# Side-chain changes in a nanobody against a Demequina pentapeptide repeat protein

The target was a pentapeptide repeat-containing protein from Demequina. Its binding site lay mainly across a series of strands and adjoining loops, where nonpolar and charged residues sat side by side.

Target sequence: MVARATASHGPQGPKLREVELGHLTEADAYDIDEDTTLEGLRWADASFGDRALRGVAFVGCEFVNVALGDADLTAARFGESRLTRLNVPVLQTPDASWVGAEITASRIGAWEAYGANLRATRLTECKVTYANLRGATLTDVLLTGCTFDELDLMDVKGARVSFVDCTIGVLTAHRTQISDLDLRGASIGAVSGMDGLKGATMSDTQVALLAPQFADHLGIVVQ

Starting nanobody (VHH) sequence: QVQLVESGGGLVQAGGSLRLSCAASGNIENILAVGWYRQTPGSQRELVATIFDFASPDAGNTNYVDSVKGRFTISGDNAKNTVYLQMSSLKPEDTAVYYCNLFRRPPSRPPPNKYWGQGTQVTVSS

Here is the predicted structure of the unmutated complex.
């Protein structure tokens, strides 16, 4: 029998700074093009339309109640930016980079974020039906007060990812390799890909609630 | 494959009301959201309203562009797979072709699919 190790202190938490927005210039959504770098701008109550905005970069920008659901934001960059009240059916951001970003009070149907890079980034009070982060890199990520019906972390790599007051219906973690993954603040309904939980931190209560699924993974018949 | 059929457009005097319907059929499981958009000639389609859960609308389930807040209401009838846009206090600037659009996620892993209806004309006379 392998003895369970007990650490005297928990996993390292995400290393984050607050987004500090300087002077912002109010901007028109129609001035945005592919591969454009936009700095110090604010959009409020605007729609980006069905435009191809591949590779667009936002640095030090703010988005408030902006309709992004039809825009192709493949490989977009969100640096030192705050996004608030995004109410989008699909957030089309595969391969996007989120560095020093905050997403707050938002409702997202499907977050297409496969291949993304999230660094020093937080989500606060968001509800996401399907989050597809397959193959992404997550470093210093904090999720607070968020609900995910499904959270797909297949093939994700990273460090220092924490959940606080979150709900996850199904967590997919096949081949997930995140050091300092702190799941104690998440209510998790089901896990697919138990191998990705190696080294993660859970509470005693979480382990007890998931025990039937752990048994199933091991081939233990429970009656 | 999803089919969307809009109806309820027409000619109405300023200040009047119309109710648009968007009926969905085909492979419509796993609906993420339904939106109403409008388009005038020479412009891109403009989002008007979105509903994520049309069985029980609340502040977290619907969203509106500022120009229609308080005048338009998006709602759904899950039993009929139909989404409505109730338009009140109509203005001539509301004149446009109105389209519904539906996002769904197939049961397997592909990206969400987006579907558009054919559109229904709304004309508001002064």
């Amino acid at each position: 029998m392998v003895a369970r190790a007990t650490a005297s202190h928990g996993p390292q938490g995400p290393k984050l700074r607050e987004v500090e927005l300087g002077h912002l210039t109010e901007a028109d959504a129609y001035d945005i093009d592919e591969d454009t770098t936009l700095e110090g701008l604010r959009w409020a109550d605007a729609s980006f339309g069905d435009r191809a905005l591949r590779g667009v970069a936002f640095v030090g920008c703010e988005f408030v109640n902006v309709a992004l659901g039809d825009a192709d934001l493949t490989a977009a960059r969100f640096g030192e930016s705050r996004l608030t009240r995004l109410n989008v059916p699909v957030l089309q951001t595969p391969d996007a980079s989120w560095v020093g970003a905050e997403i707050t009070a938002s409702r997202i149907g499907a977050w297409e974020a496969y291949g993304a890079n999230l660094r020093a980034t937080r989500l606060t009070e968001c509800k996401v039906t399907y989050a597809n982060l397959r193959g992404a890199t997550l470093t210093d990520v904090l999720l607070t007060g968020c609900t995910f019906d499904e959270l797909d972390l297949m093939d994700v790599k990273g460090a220092r990812v924490s959940f606080v007051d979150c709900t996850i219906g199904v967590l997919t973690a096949h081949r997930t390799q995140i050091s300092d993954l702190d799941l104690r603040g998440a209510s998790i309904g089901a896990v697919s890909g138990m191998d990705g939980l190696k080294g993660a931190t859970m509470s005693d209560t979480q382990v007890a609630l998931l025990a039937p699924q752990f048994a199933d993974h091991l081939g233990i018949v429970v009656q | 494959q999803v089919q969307l059929v809009e109806s309820g457009g027409g000619l109405v005097q300023a200040g009047g009301s119309l109710r648009l319907s968007c009926a969905a059929s085909g492979n419509i499981e796993n609906i993420l959201a339904v939106g109403w958009y409008r388009q005038t000639p020479g412009s891109q389609r403009e989002l008007v309203a979105t509903i994520f859960d049309f069985a029980s609308p609340d502040a977290g389930n619907t969203n509106y562009v500022d120009s229609v807040k308080g005048r338009f209401t998006i709602s759904g009838d899950n039993a009929k797979n139909t989404v409505y846009l109730q338009m009140s206090s109509l203005k001539p600037e509301d004149t446009a072709v109105y389209y519904c659009n539906l996002f769904r996620r197939p049961p397997s892993r592909p990206p969400p699919n987006k579907y558009w209806g054919q559109g229904t004309q709304v004309t508001v006379s002064s």

Residues were numbered sequentially along each chain, without an antibody numbering scheme. All structures, and the effect of every change, were computed rather than measured.

In the starting model, binder A33, T50, F52 and F103 gathered around target P89. Binder L32 and R105 rested against target Y130, while binder Y37 and K114 engaged target D70. Each design was made from the best one so far, called the parent.

## CDR3 and the surface around target P89

In the prediction, R109→S left the binder no more or less sticky toward the target. The CDR3 arginine had sat near the like charge of target R134. Serine made no lasting contact, and binder P110 came to rest on target Y114. Removing the possible repulsion brought no evident benefit, so the starting design remained the parent.

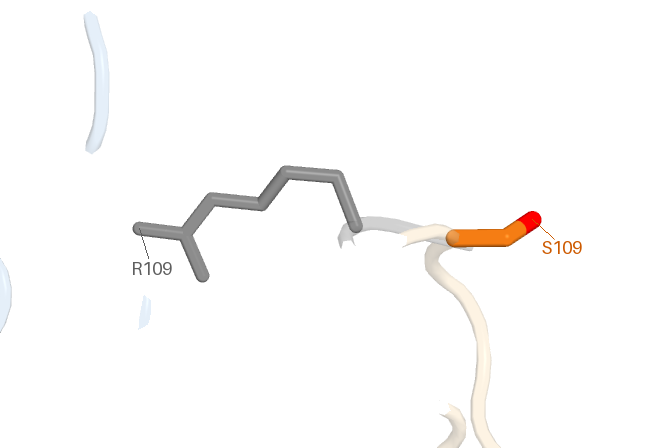
R109→S with the old binder overlaid on the new pose, old side chain gray and new orange; target residues, blue in other close-ups, were too distant to draw. The close-ups each come from a single predicted structure, whose polar contacts are dashed; the discussion ignores those that don't recur across predictions.

A33→L was predicted to make the binder far less potent at binding than the parent, and was dropped. The CDR1 alanine had packed against target P89, whereas the leucine design could not be placed reliably. The space beside the proline ring probably fitted a methyl group but not a larger, branched side chain.

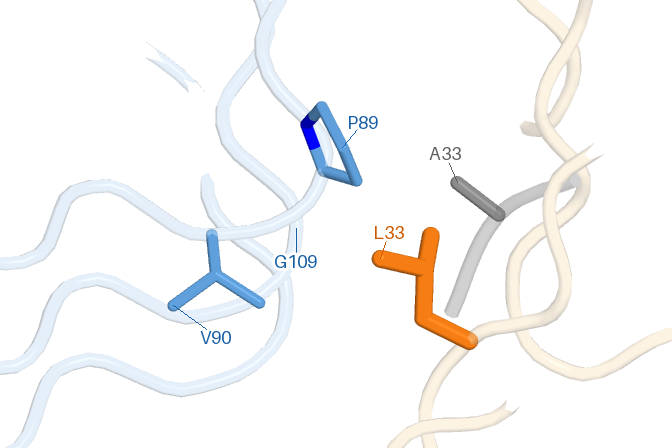
A33→L beside target P89, V90 and G109.

As a variant of the parent, P111→R was a stronger predicted binder and was carried forward. Both proline and arginine only grazed target E112 from this CDR3 position, and binder K114 lost its salt bridge to target D70. The contacts did not explain the gain.

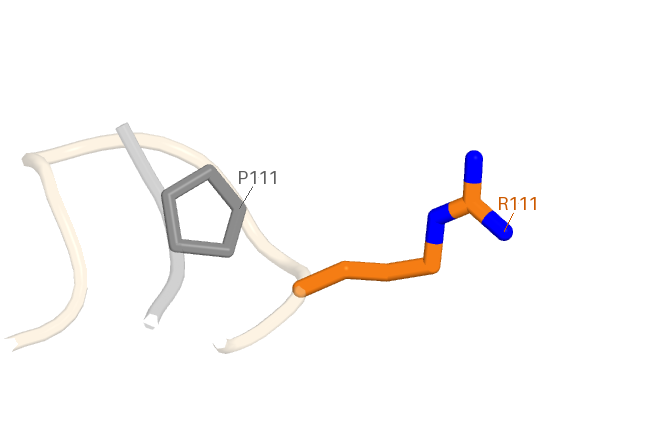
P111→R with the old binder overlaid on the new pose and no target residue near enough to draw.

R109→S, now made alongside R111, was computed to be probably tighter than the parent and was kept. Neither residue at position 109 held a steady target contact, but neighboring P110 gained a backbone hydrogen bond to target N132 and packed against target R134. The benefit seemed to come from how the loop settled, and it depended on context, since the same change had been neutral with proline at 111.

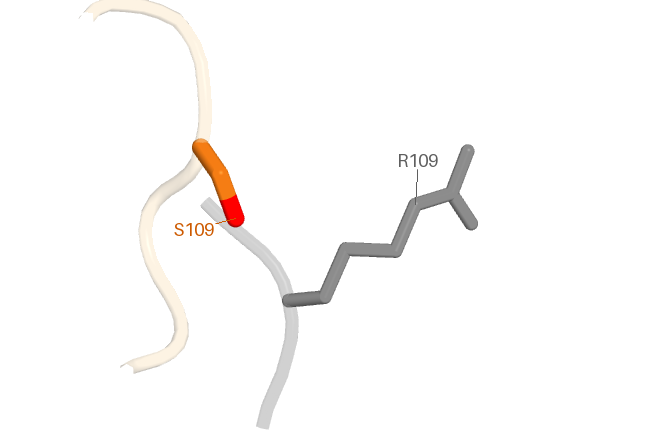
R109→S in the R111 background, with the old binder overlaid on the new pose and no target residue in range.

Introducing R105→Y sharply lowered predicted binding, and the parent was retained. The CDR3 arginine had lain against target Y130 and formed a salt bridge with target E150. Tyrosine gave no dependable pose, suggesting that a rigid, neutral ring could not replace a flexible, positively charged chain here.

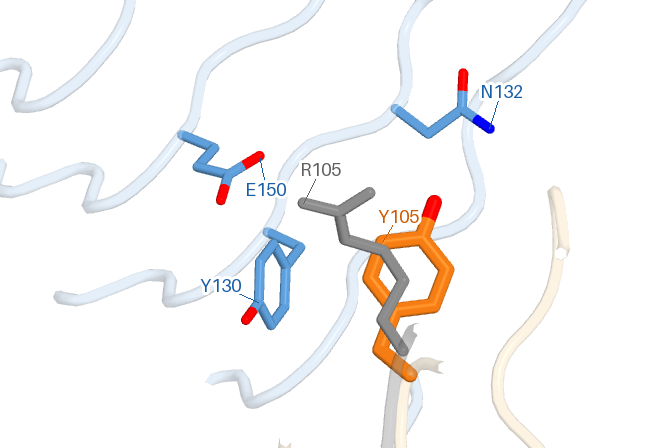
R105→Y with target Y130, N132 and E150.

In the model, R111→S left the binder about as sticky as the parent and was not adopted. In this parent, R111 formed a salt bridge with target E112 and leaned on target Y114. Serine scarcely reached E112, and binder P110 lost its backbone hydrogen bond to target N132. These interactions therefore appeared to contribute little overall, as is common for exposed polar contacts that compete with water.

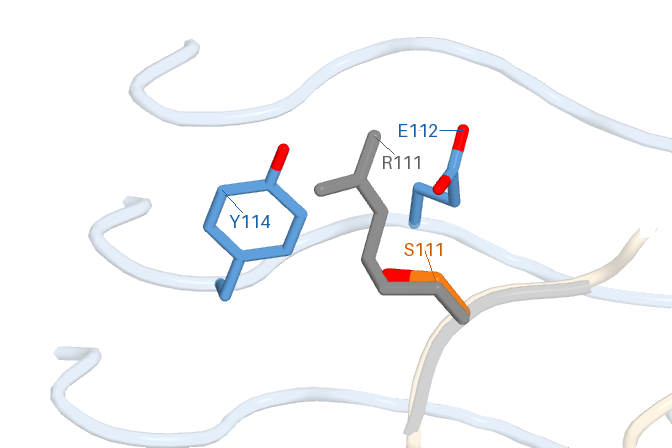
R111→S near target E112 and Y114.

P110→L yielded a binder expected to be about as potent as the parent, which stayed in place. Leucine preserved the packing against target R134 but not the backbone hydrogen bond to target N132. Either nonpolar side chain seemed adequate at this CDR3 position.

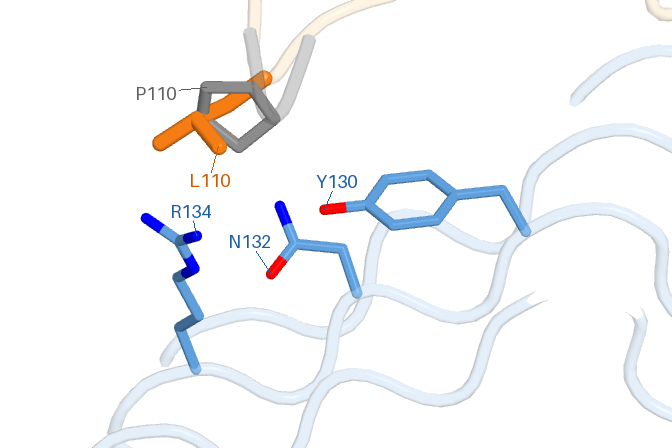
P110→L with target Y130, N132 and R134.

## The CDR loops around target G109 and Y130

The variant F52→E/R105→Q/P110→Y was a far weaker predicted binder than the parent and was discarded. In CDR2, F52 had covered target V88, R107, I108 and G109. In CDR3, R105 had engaged target Y130 and E150, and P110 had met target N132 and R134. No reliable pose emerged, and this design alone could not assign the loss to any one change.

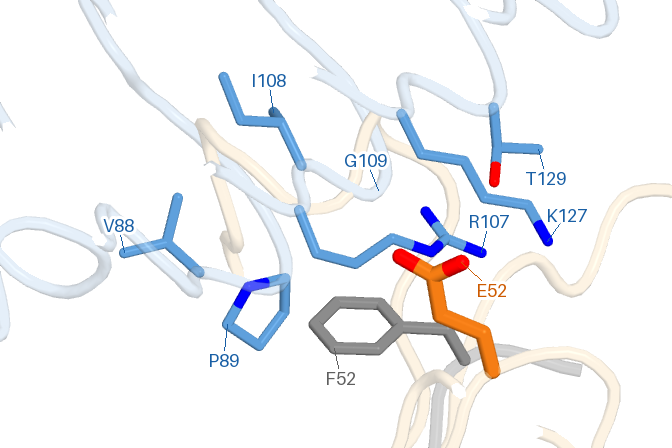
F52→E from the combined variant, overlaid on the parent's pose, with target V88, P89, R107, I108 and G109 among the residues drawn.

F52→E alone was flagged by the prediction as probably much looser than the parent, and was also discarded. With glutamate replacing the ring that lay across target V88 and R107 to G109, the binder again lacked a dependable pose. Burying a carboxylate there was probably costly despite the nearby arginine. This change was enough to account for the preceding loss, leaving the effects of R105→Q and P110→Y unresolved.

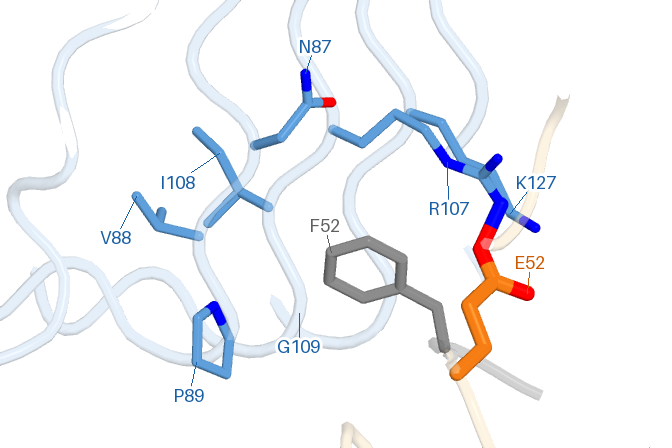
F52→E facing target N87 to P89, R107 to G109 and K127.

Introducing L32→Y lowered predicted binding, so leucine stayed. The CDR1 leucine had touched target G109 and T129. Tyrosine kept those contacts and reached target Y130, while binder R111 gained a hydrogen bond to target Y114. The added contacts did not explain the decline, although the larger ring may have fitted less comfortably.

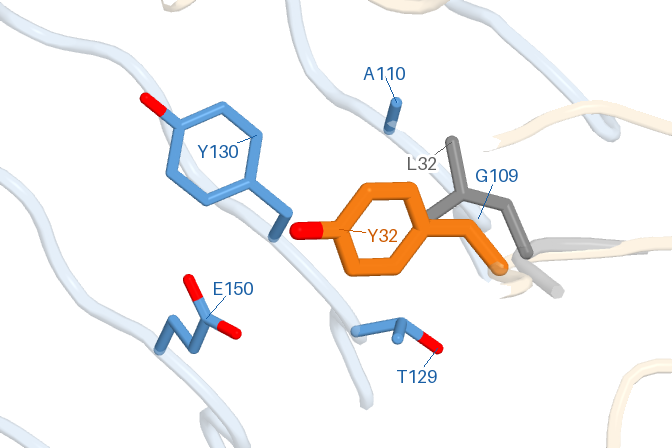
L32→Y with target G109, A110, T129, Y130 and E150.

In the model, F52→Y made the binder stickier toward the target, and this design became the parent. The ring still lay on target V88, R107 and G109, and the tyrosine added a hydrogen bond to the backbone of V88. Elsewhere, binder P110 gained contact with target Y130, and binder N63 lost a hydrogen bond to target N87. Unlike glutamate, tyrosine apparently supplied a useful polar group while preserving aromatic packing.

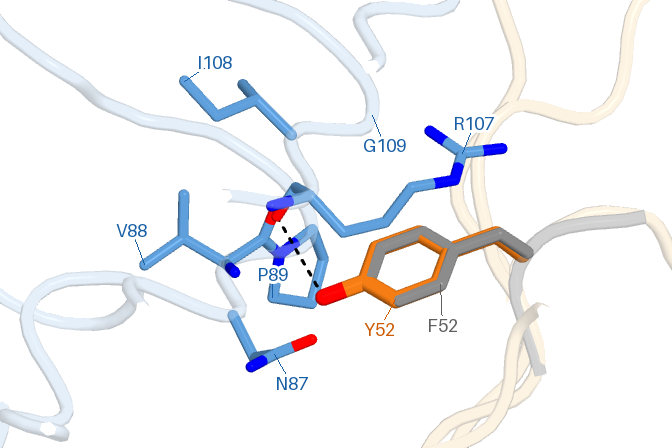
F52→Y against target N87 to P89 and R107 to G109.

P110→G was expected to make the binder less potent than the parent and was rejected. Proline had rested on target Y130 and R134, whereas glycine only brushed target E112, and the pose shifted. Binder F103 and K114 gained contact with target D70, the lysine through a salt bridge, but binder Y37 lost its hydrogen bond to D70 and binder L32 left target G109 and T129. Since leucine had been tolerated earlier, the likely cause was the missing side chain or glycine's added flexibility.

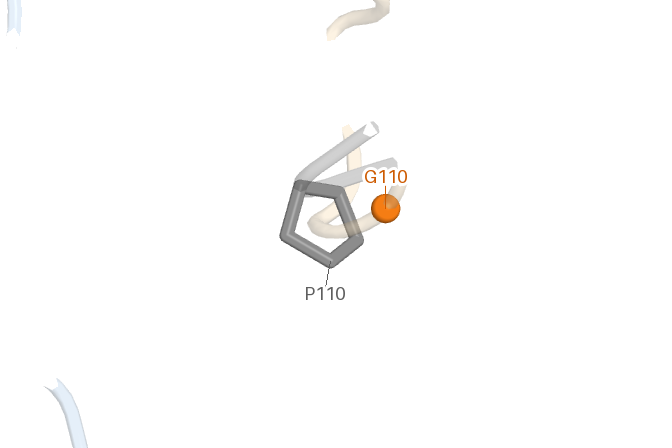
P110→G with the old binder overlaid on the new pose and no target residue close enough to show.

As a variant of the parent, Y52→T/P110→W/R111→W was a far weaker predicted binder and was set aside. The parent had used Y52 against target V88, R107 and G109, P110 against target Y130 and R134, and R111 against target E112 and Y114. The variant could not be positioned with confidence. Loss of the CDR2 ring and crowding by adjacent tryptophans were both plausible causes, but could not be separated.

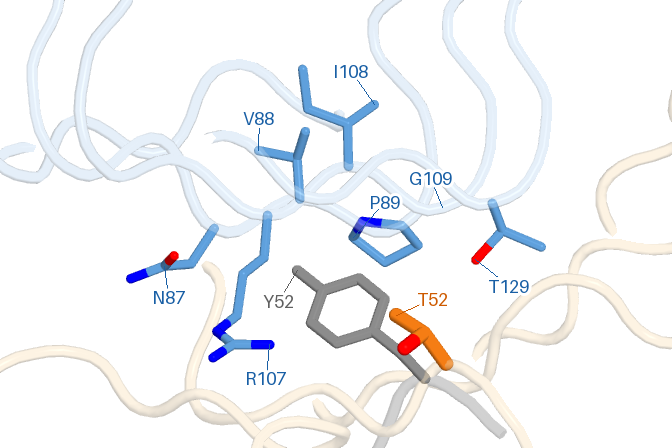
Y52→T from the combined variant, with target N87 to P89, R107 to G109 and T129.

I31→A was computed to be probably much looser than the parent and was not kept. The CDR1 isoleucine had only skimmed target T129, and alanine made no lasting contact. Neighboring L32 lost its packing on target G109 and A110, although binder Y52 and N63 gained hydrogen bonds to target N87. Direct contact hardly explained so large a loss; isoleucine may instead have supported the shape of CDR1.

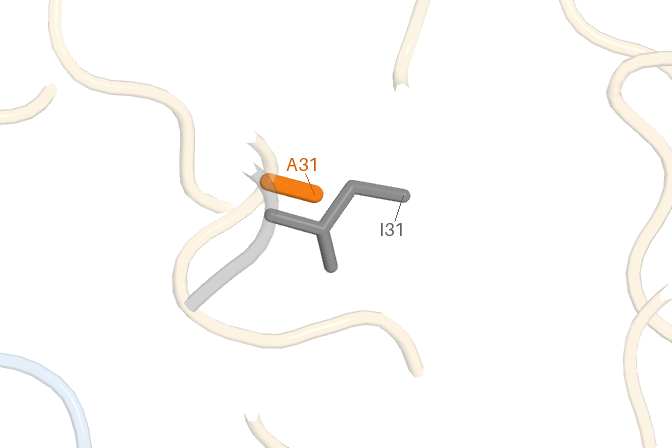
I31→A, with no target residue near enough to draw.

## The CDR loops and the framework edge near target D70

Introducing F103→N/R105→K/P112→V raised predicted binding, and these CDR3 changes were carried forward together. N103 kept contact with target V90 but not P89. K105 still lay on target Y130, without the salt bridge to E150, and V112 kept target E112 but not V90.

Elsewhere, binder L32 moved from target G109 and A110 to Y130. In the framework, Y37 exchanged its hydrogen bond to target D70 for packing on target G69, and Q44 met target R51. No single change could be credited. The salt bridge at 105 was evidently dispensable here, so the earlier loss with tyrosine may have reflected shape or charge more than that particular pairing.

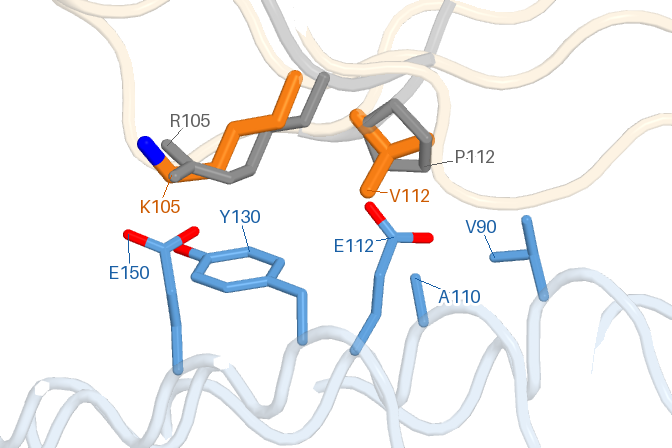
P112→V and R105→K with target V90, A110, E112, Y130 and E150.

In the prediction, N30→R/Y52→F/D53→S rendered the binder less sticky, and the parent was retained. In CDR1, R30 formed a salt bridge with target E150 where asparagine had made no steady contact. CDR2 position 53 had no lasting contact either way. F52 kept the ring packing but lacked the tyrosine's hydrogen bonds to target N87 and the backbones of V88 and R107.

The binder's R45 also lost its backbone hydrogen bonds to target D50, while its Y37 and N63 regained hydrogen bonds to target D70 and N87, respectively. Removal of the hydroxyl was a plausible cause given the earlier F52→Y result, but this design did not isolate it.

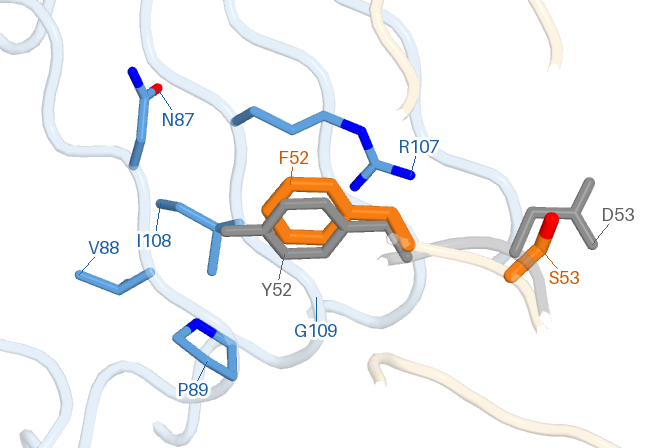
Y52→F and D53→S beside target N87 to P89 and R107 to G109.

N101→L was predicted to leave the binder less potent than the parent and was not adopted. At the base of CDR3, asparagine had only lightly touched target P89, and leucine found no steady contact. Binder L32 left target Y130, binder Y37 traded packing on target G69 for a hydrogen bond to D70, and binder Q44 moved from target R51 to D50. The effect appeared indirect, perhaps through altered seating of the binder.

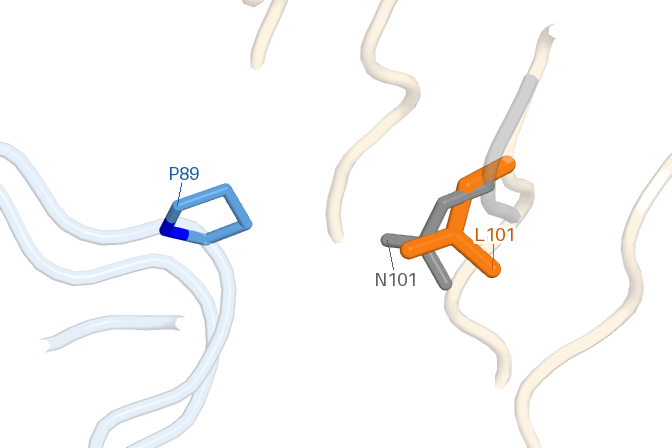
N101→L near target P89.

## The interface as a whole

The best design carried F52→Y/F103→N/R105→K/R109→S/P111→R/P112→V. It was predicted to bind far better than the starting nanobody, and its interface was modelled with confidence.

Final sequence: QVQLVESGGGLVQAGGSLRLSCAASGNIENILAVGWYRQTPGSQRELVATIYDFASPDAGNTNYVDSVKGRFTISGDNAKNTVYLQMSSLKPEDTAVYYCNLNRKPPSSPRVNKYWGQGTQVTVSS

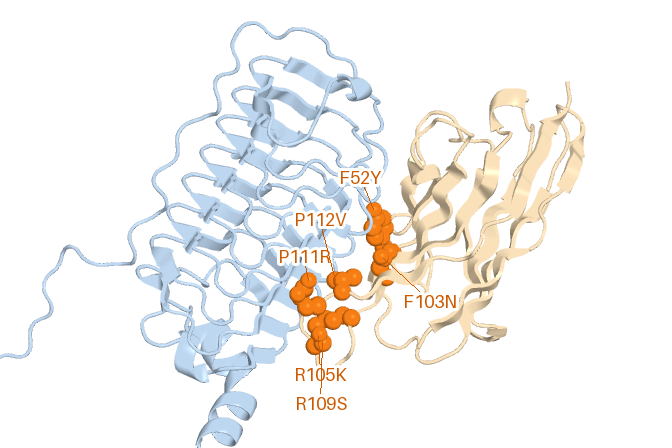
The final complex, with the target pale blue, the binder pale orange and side chains that differ from the start as orange spheres.

The predictions favored an aromatic ring at binder position 52, preferably tyrosine, which could cover target V88 and R107 to G109 while hydrogen bonding to the backbone. In CDR1 they favored a small residue at 33 against target P89, leucine over tyrosine at 32, and the bulk of isoleucine at 31. Framework Y37, R45 and L47 extended the interface toward target D70, D50 and P89, but were never varied.

In CDR3, the predictions favored a flexible, positively charged side chain at 105 against target Y130, with lysine supported only alongside N103 and V112. Proline or leucine at 110 suited target R134. Serine at 109 helped once proline at 111 had been replaced, after which arginine and serine served about equally at 111. The changes to avoid were added bulk at 33, an acid at 52, an aromatic ring at 32 or 105, leucine at 101, and trimming the side chain at 31 or 110.